Antibody Fv mutations against a Mucoromycota mitogen-activated protein kinase

Target, possibly a single domain of the protein: MSSMSVQDAVETLSFPYYDQGLKAVAISDRDGVTLVKCLSSTASPSILEQVLPTTFAVANAQASKLGLKKNKSIVSIFGLHQVVQLDQSPLIITMVANAHANTGALLDLGNALKEITQVIVNAMQKQQAGNGGVV

Starting Fv: VH: EVQLVESGGSVVQPGRALRLSCAASGITALSLSTYWVRQAPGKGLEWLGVIFDVSNSTYYADSVKGRFTISRDNSKNTLYLQMNSLRIEDTAVYYCAKRLFDLTSSSPYTIVWGQGTTVTVSS VL: QSVLTQPRSVSGSPGQSVTISCTGTSSDVRLLDKVSWYQQHPGKAPKFMIYDVSNRASGVPDRFSGSKSGNTASLIISGLQAEDEADYYCSSYINYAQLVFGGGTQLTVL

Predicted complex (target, then binder):
């Protein structure tokens, strides 16, 4: 299983959204270690800070206490940006976009990315037996 | 098994329009994008354009931009290529191809091609 | 013409190895990180063989391999067989929307 094919799939799905205000996509673990990162040509790499997935993990745990079972996503809208994050345990999908980007479209992208994320999880499970690297 | 079947190819005069179809079946993998490629008699492959399956965004080669349009009918799992202002040099076999990401495969990335449909533009 | 250049033809004898080259624009070596290879027999649709330079598509024999050095990608066919006689195309992405194909290489098995 090639990590470049996973990177390519994420970049392919994300590419049309850059013209719709998407700036960055990352797939990471709960400690903020990034496994896949895609940036639009105009985005600063600093837009994907390690605090985003770690903050989501805490916030999502709190949101899951609402009595509606486990929370699956959080949308945070700021003055210039929105952050759309999805729980795909043990991983987190983070998208950063312009504040006025279509949130529903970003959630659709996020749902497609969940399917790709399962490939990463399967590779991580195989890696624990083989001590091989996932690039 | 994923299958793509193109249809709608025919013999037409220059200046006319024609719509090709690409019917998809057997899709169990994540569909990333679907594109059209043509091959003129005795020539190589030429990419024409793409539609992205999640966003519905379309992109075109400069050679056909403004004359060809890709559209999709999700209720029929069918992609269309509308070709306007046809020219003799548009004579080719037209293929659709689909980029798939198969979550159950050890080689998860694949591209599936249709058999092609022939368009002949002649006076 | 194409940003990917292939020789018009190559030939080899059964059992030998041949290499088909695909040379890109020298200023963007990333173009060749996503090279795919297709095999096309006369009258047939192209068959997806290699992606991301060196990964074999499902069902492709391991005598087909791919590599890259600088701005040139290569398809290597070892243990050449009569059915390998076909046209071979490299392709890659200019960006994630736009594909480009090489001009194609006719392989003759003598």
């Amino acid at each position: 299983m090639s990590s470049m094919s996973v990177q390519d799939a994420v970049e392919t799905l994300s590419f049309p959204y850059y013209d719709q205000g998407l700036k960055a996509v990352a797939i990471s673990d709960r400690d903020g270690v990034t496994l896949v990162k895609c940036l639009s040509s105009t985005a600063s790499p600093s837009i994907l800070e390690q605090v985003l997935p770690t903050t989501f993990a805490v916030a999502n745990a709190q949101a899951s206490k609402l009595g509606l079972k486990k929370n699956k996503s959080i949308v945070s809208i700021f003055g210039l940006h929105q952050v759309v994050q999805l729980d795909q345990s043990p991983l987190i999908i983070t998208m950063v976009a312009n504040a006025h980007a279509n949130t529903g479209a970003l959630l659709d992208l996020g749902n497609a990315l969940k399917e790709i994320t399962q490939v990463i999880v399967n590779a991580m499970q195989k890696q624990q037996a083989g001590n091989g690297g996932v690039v | 098994e994923v299958q793509l079947v193109e249809s709608g190819g025919s013999v037409v005069q220059p200046g006319r329009a024609l719509r090709l179809s690409c019917a998809a079946s057997g899709i169990t993998a994540l569909s990333l994008s679907t594109y059209w490629v043509r091959q003129a008699p005795g020539k190589g492959l030429e990419w024409l354009g793409v539609i992205f399956d999640v966003s519905n965004s379309t992109y075109y080669a400069d050679s056909v931009k403004g004359r060809f349009t890709i559209s999709r009918d999700n209720s029929k799992n069918t992609l269309y290529l509308q070709m306007n202002s046809l020219r003799i040099e548009d004579t080719a076999v037209y293929y659709c191809a689909k980029r798939l990401f198969d979550l159950t495969s050890s080689s998860p990335y694949t591209i599936v091609w249709g058999q092609g449909t022939t368009v002949t533009v002649s006076s | 013409q194409s940003v990917l250049t292939q020789p018009r033809s190559v030939s080899g004898s059964p059992g030998q190895s041949v290499t088909i080259s695909c040379t890109g624009t020298s200023s963007d070596v990333r173009l060749l990180d996503k090279v795919s290879w297709y095999q096309q027999h006369p009258g047939k649709a192209p068959k997806f063989m290699i992606y991301d330079v060196s990964n074999r598509a499902s069902g492709v024999p391991d005598r087909f391999s791919g590599s890259k050095s600088g701005n040139t990608a290569s398809l290597i066919i070892s243990g050449l067989q009569a059915e390998d006689e076909a046209d071979y195309y490299c392709s890659s992405y200019i960006n994630y929307a736009q594909l480009v194909f090489g001009g194609g290489t006719q392989l003759t098995v003598l």

The site is mostly helical, combining the target's stretch from Met1 to Gln20 with a patch from Asp108 to Val119. Binder residues are labelled VH or VL and numbered sequentially along each chain; unlabelled residues are the target's. All structures and binding effects here are computed, not measured. Each candidate is made from, and compared with, the working design, meaning the best so far.

The first candidate combines VH F52Y and VH Y59D in CDR-H2, where VH Phe52 rests on Thr12 and Pro16, and VH Tyr59 on Phe15. If these mutations are introduced, binding is predicted to weaken greatly, so both are dropped. No reliable pose emerges. A hydroxyl on a nonpolar patch, or a charge replacing the ring beside Phe15, could be responsible.

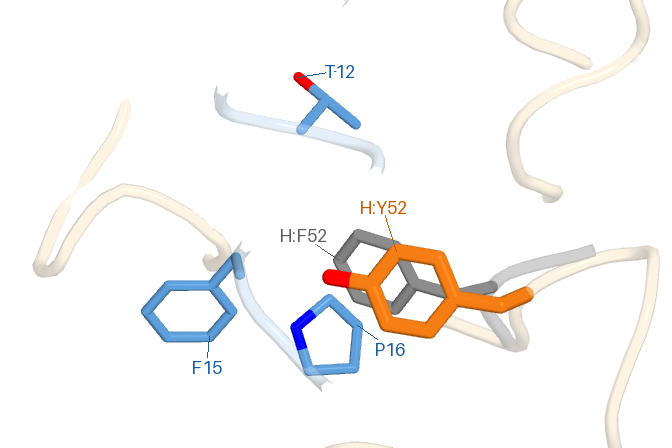
VH F52Y, laid onto the earlier pose, near Thr12, Phe15 and Pro16, with the old side chain gray, the new orange and the target blue. The close-ups each come from a single predicted structure, whose polar contacts are dashed; only those that persist from model to model count as bonds in the text.

Next come VL D52K and VL Y96L. VL Asp52 grazes Met4, while VL Tyr96 hydrogen-bonds to Glu11 and lies against Glu11, Thr12 and Phe15. If the binder undergoes both, the complex is expected to form less readily, and neither is kept. VL Lys52 makes a salt bridge with Asp8, but VL Leu96 loses the hydrogen bond and Thr12. Those losses may outweigh the new charge pair.

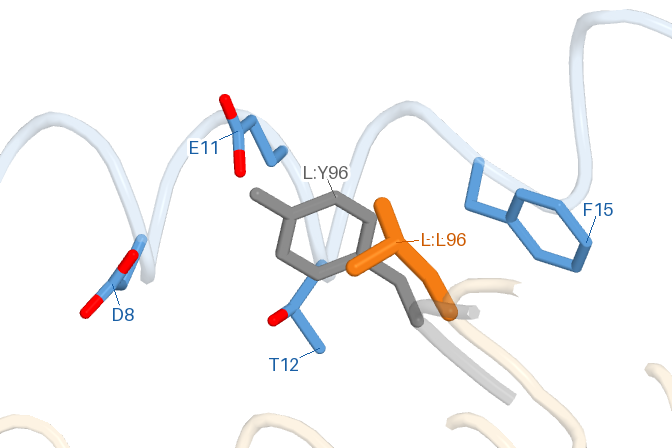
VL Y96L beside Asp8, Glu11, Thr12 and Phe15.

VH S57G and VL N95Q alter a serine touching Pro16 and an asparagine touching Phe15. The pair seems to diminish predicted affinity and is set aside. VL Gln95 still reaches Phe15, but VH Gly57 has no steady contact. Losing the serine side chain, or loosening the loop, may explain the decline.

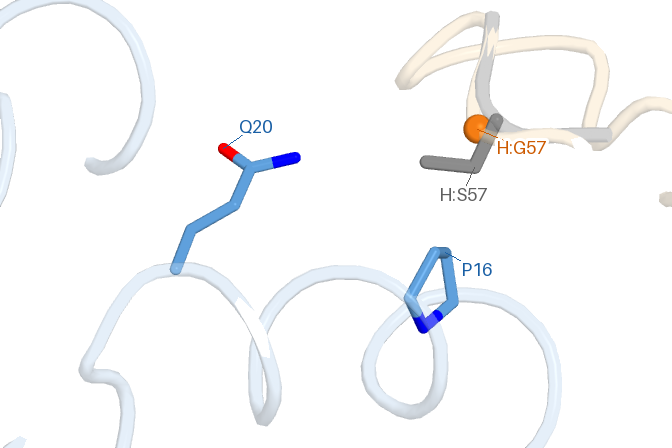
VH S57G near Pro16 and Gln20.

VH Y109L replaces a CDR-H3 tyrosine that only brushes Ser5 and Asp8. With this mutation, modelled binding improves, and the candidate becomes the working design. VH Leu109 packs against both residues, while VH Phe52 gains Phe15 and VH Val54 gains Leu13. The smaller side chain probably lets the Fv sit closer to the helix.

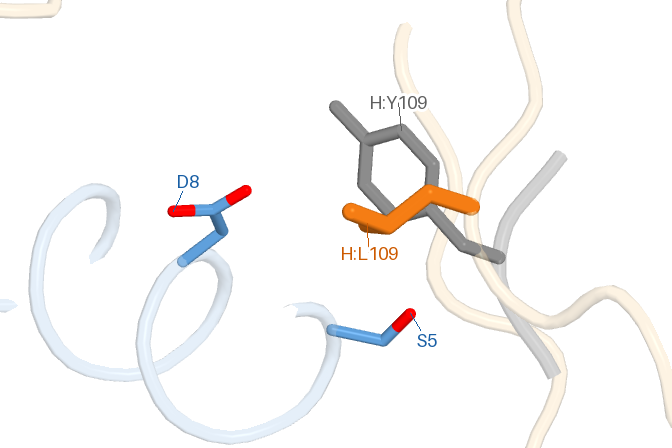
VH Y109L with Ser5 and Asp8.

The next candidate pairs VH S33L with VH S107G. VH Ser33 skims Thr12, and VH Ser107 has no lasting contact. The complex is predicted to form more readily, so both are carried forward. VH Leu33 now packs on Thr12, plausibly filling a gap with nonpolar surface. VH Gly107 stays off the target, though it could contribute through loop shape.

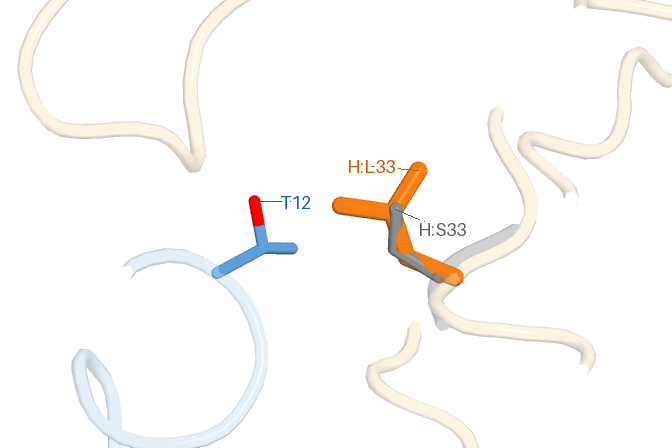
VH S33L next to Thr12.

VH I111E puts a charge at a CDR-H3 position with no steady target contact. It seems to leave computed affinity intact and is not adopted. The glutamate also makes no contact. Elsewhere, VL Lys34 gains a salt bridge with Glu11 and VH Leu32 loses Thr12, changes that may offset each other.

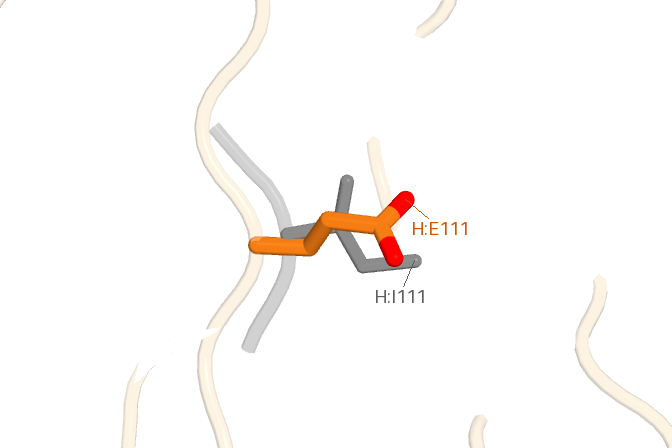
VH I111E, with no target residue close enough to draw.

VH R99L and VL Y96R follow. VH Arg99 just reaches Thr12, and VL Tyr96 still holds Glu11, Thr12 and Phe15. If both are introduced, binding is expected to improve, and they join the working design. VH Leu99 remains marginal, whereas VL Arg96 keeps the tyrosine's partners, adds Asp8, and forms salt bridges with Asp8 and Glu11. Arginine's long stem and positive tip likely suit this acidic helix face, although neither mutation is tested alone.

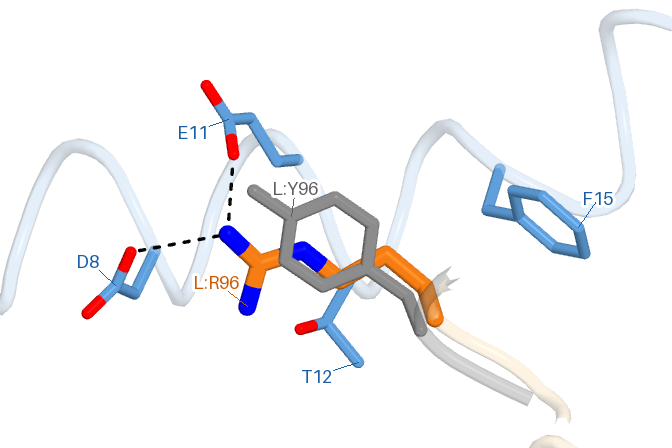
VL Y96R among Asp8, Glu11, Thr12 and Phe15.

VH F52L and VH F101L exchange two rings for leucines. VH Phe52 covers Thr12, Phe15 and Pro16, and VH Phe101 bridges both parts of the site through Ser5, Val6, Ala9, Ile116 and Val119. The complex is predicted to form far less readily, and the pair is discarded. The model finds no dependable pose. Leucine may be too small or too branched at either position.

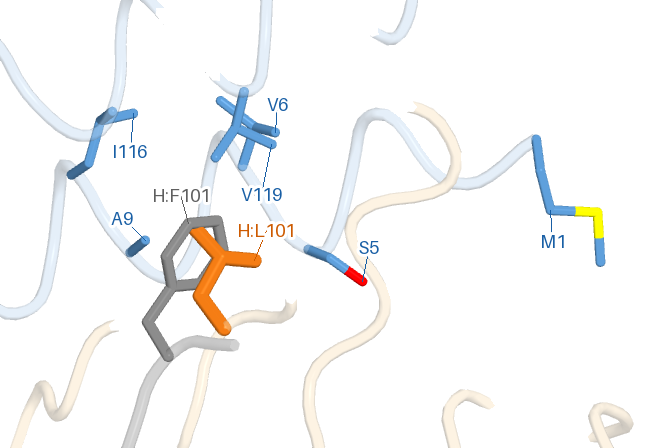
VH F101L with Met1, Ser5, Val6, Ala9, Ile116 and Val119.

VH F52M changes the same CDR-H2 ring, alongside VL K34L, which replaces a lysine now salt-bridged to Asp8. Together they seem to diminish modelled affinity, so the working design stands. VH Met52 retains only Pro16, VL Leu34 hardly reaches Asp8, and VH Leu32 and VH Ser57 also lose contacts. Thinner packing and the missing charge pair may both matter.

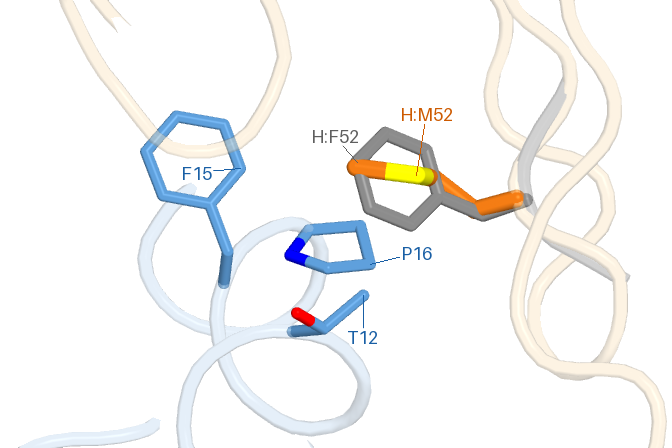
VH F52M near Thr12, Phe15 and Pro16.

VH F101M alone replaces the ring lying between Val6 and Ile116. Binding is predicted to stay about the same, and the phenylalanine is retained. VH Met101 gives up Ser5 but keeps Val6, Ala9, Ile116 and Val119, while the VH Gly107 backbone gains a hydrogen bond to Ser5. This pocket appears to need hydrophobic reach more than an aromatic ring.

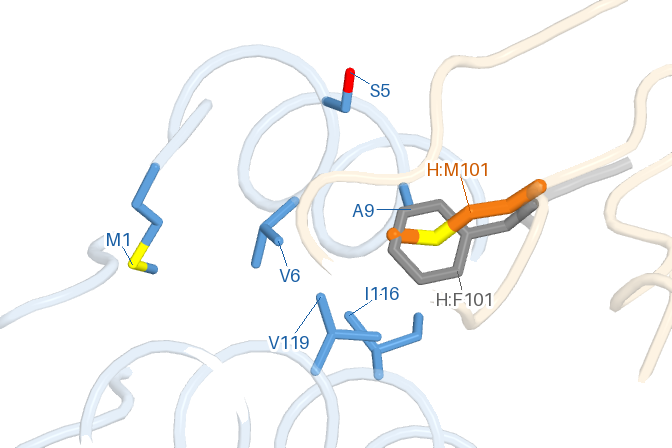
VH F101M with Met1, Ser5, Val6, Ala9, Ile116 and Val119.

VH S105D alters a CDR-H3 serine that makes no consistent contact. The complex is expected to form about as readily, and the mutation is not taken up. The aspartate likewise stays clear, probably facing solvent. The VH Gly107 hydrogen bond to Ser5 reappears without evident benefit.

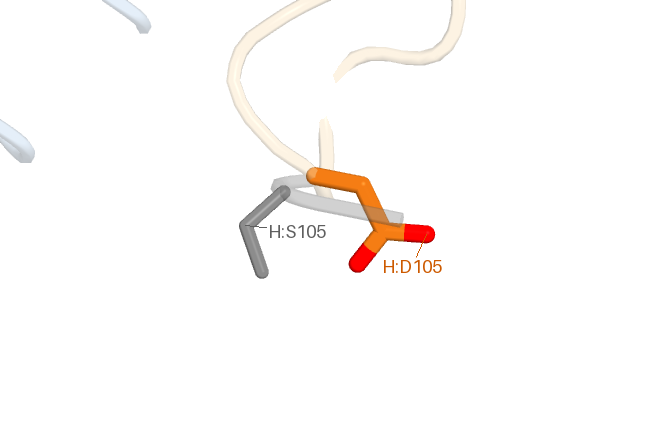
VH S105D, with no target residue within drawing range.

VH L32N makes a polar residue of the CDR-H1 leucine seated on Ala9, Thr12 and Leu13. It seems to diminish predicted affinity sharply and is dropped. VH Asn32 holds no steady contact, and VH Phe101 shifts from Val6, Ile116 and Val119 toward Asp8 and Thr12. A new hydrogen bond from VH Tyr59 to Asp19 does not compensate. The leucine likely anchors the surrounding hydrophobic interface.

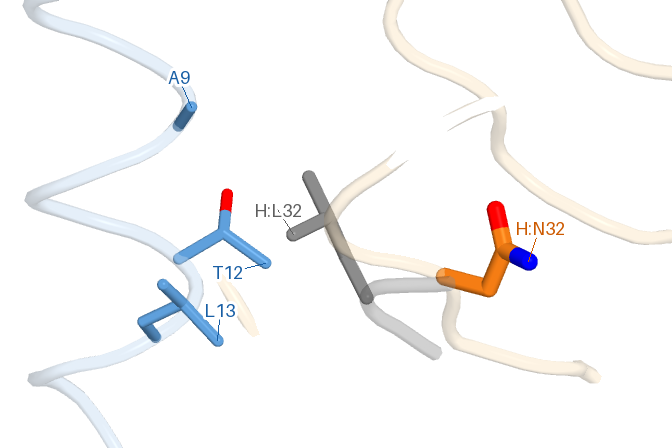
VH L32N beside Ala9, Thr12 and Leu13.

VH F52I, on its own, replaces the ring over Thr12, Phe15 and Pro16. If it is introduced, computed binding weakens greatly, so the phenylalanine stays. VH Ile52 touches only Pro16, and VL Arg96 loses its packing against Asp8. Hydrophobicity alone appears insufficient here: a short, branched side chain cannot cover the same surface as a flat ring.

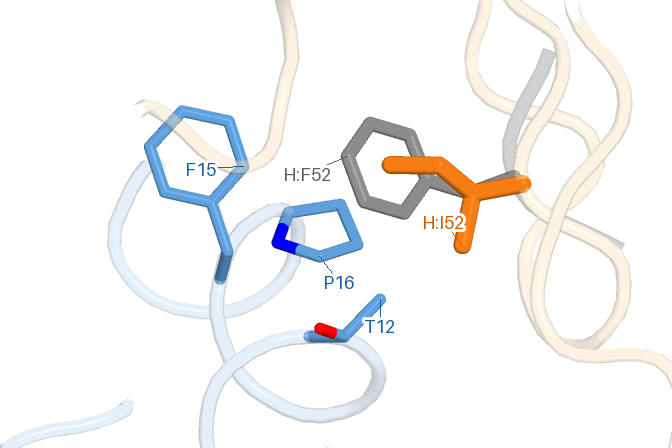
VH F52I near Thr12, Phe15 and Pro16.

VH S105R and VH P108F change the contact-free serine and a proline resting on Met1. The complex is predicted to form about as readily, and neither is carried forward. VH Arg105 finds no partner, and VH Phe108 leaves Met1 and just grazes Ser5, to which VH Gly107 again hydrogen-bonds. This part of the loop seems tolerant.

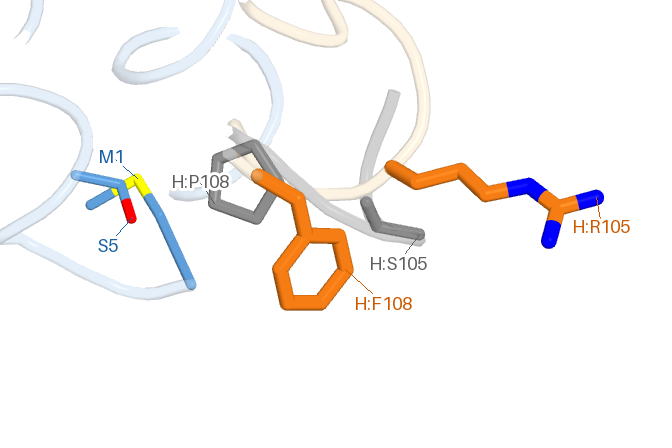
VH P108F and VH S105R, with Met1 and Ser5.

The best design overall carries VH S33L, R99L, S107G and Y109L with VL Y96R. It has a confidently modelled interface and is predicted to bind far better than the starting Fv.

Final Fv: VH: EVQLVESGGSVVQPGRALRLSCAASGITALSLLTYWVRQAPGKGLEWLGVIFDVSNSTYYADSVKGRFTISRDNSKNTLYLQMNSLRIEDTAVYYCAKLLFDLTSSGPLTIVWGQGTTVTVSS VL: QSVLTQPRSVSGSPGQSVTISCTGTSSDVRLLDKVSWYQQHPGKAPKFMIYDVSNRASGVPDRFSGSKSGNTASLIISGLQAEDEADYYCSSYINRAQLVFGGGTQLTVL

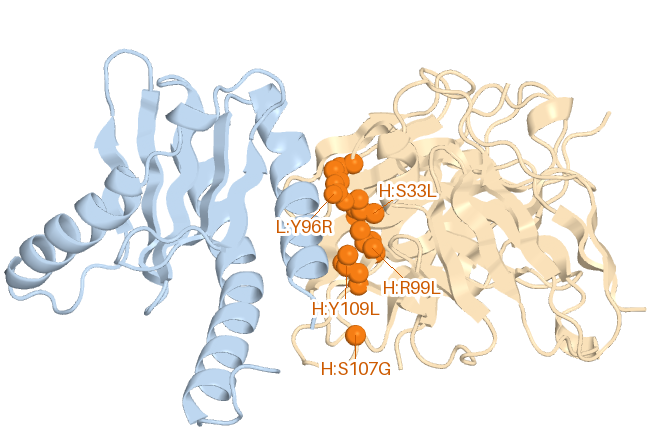
The whole final complex, with the target pale blue, the binder pale orange and mutated side chains as orange spheres.

For this target, the predictions favor hydrophobic cover along the first helical stretch: leucine at VH 32 on Ala9, Thr12 and Leu13, and phenylalanine at VH 52 on Thr12, Phe15 and Pro16. VH 101 suits phenylalanine or methionine reaching across to Ile116 and Val119. Leucine is preferred to tyrosine at VH 109 and, on paired evidence, to serine at VH 33.

Paired mutations also point to positive charge facing Asp8 and Glu11, supplied by VL Arg96 and VL Lys34. VL Asp52 remains close to the like-charged Asp8, but lysine there is tested only alongside VL Y96L. The predictions argue against a polar residue at VH 32, giving up phenylalanine at VH 52, and probably stripping the polar groups that face the acidic patch. Charges at VH 105 or VH 111 bring no predicted gain.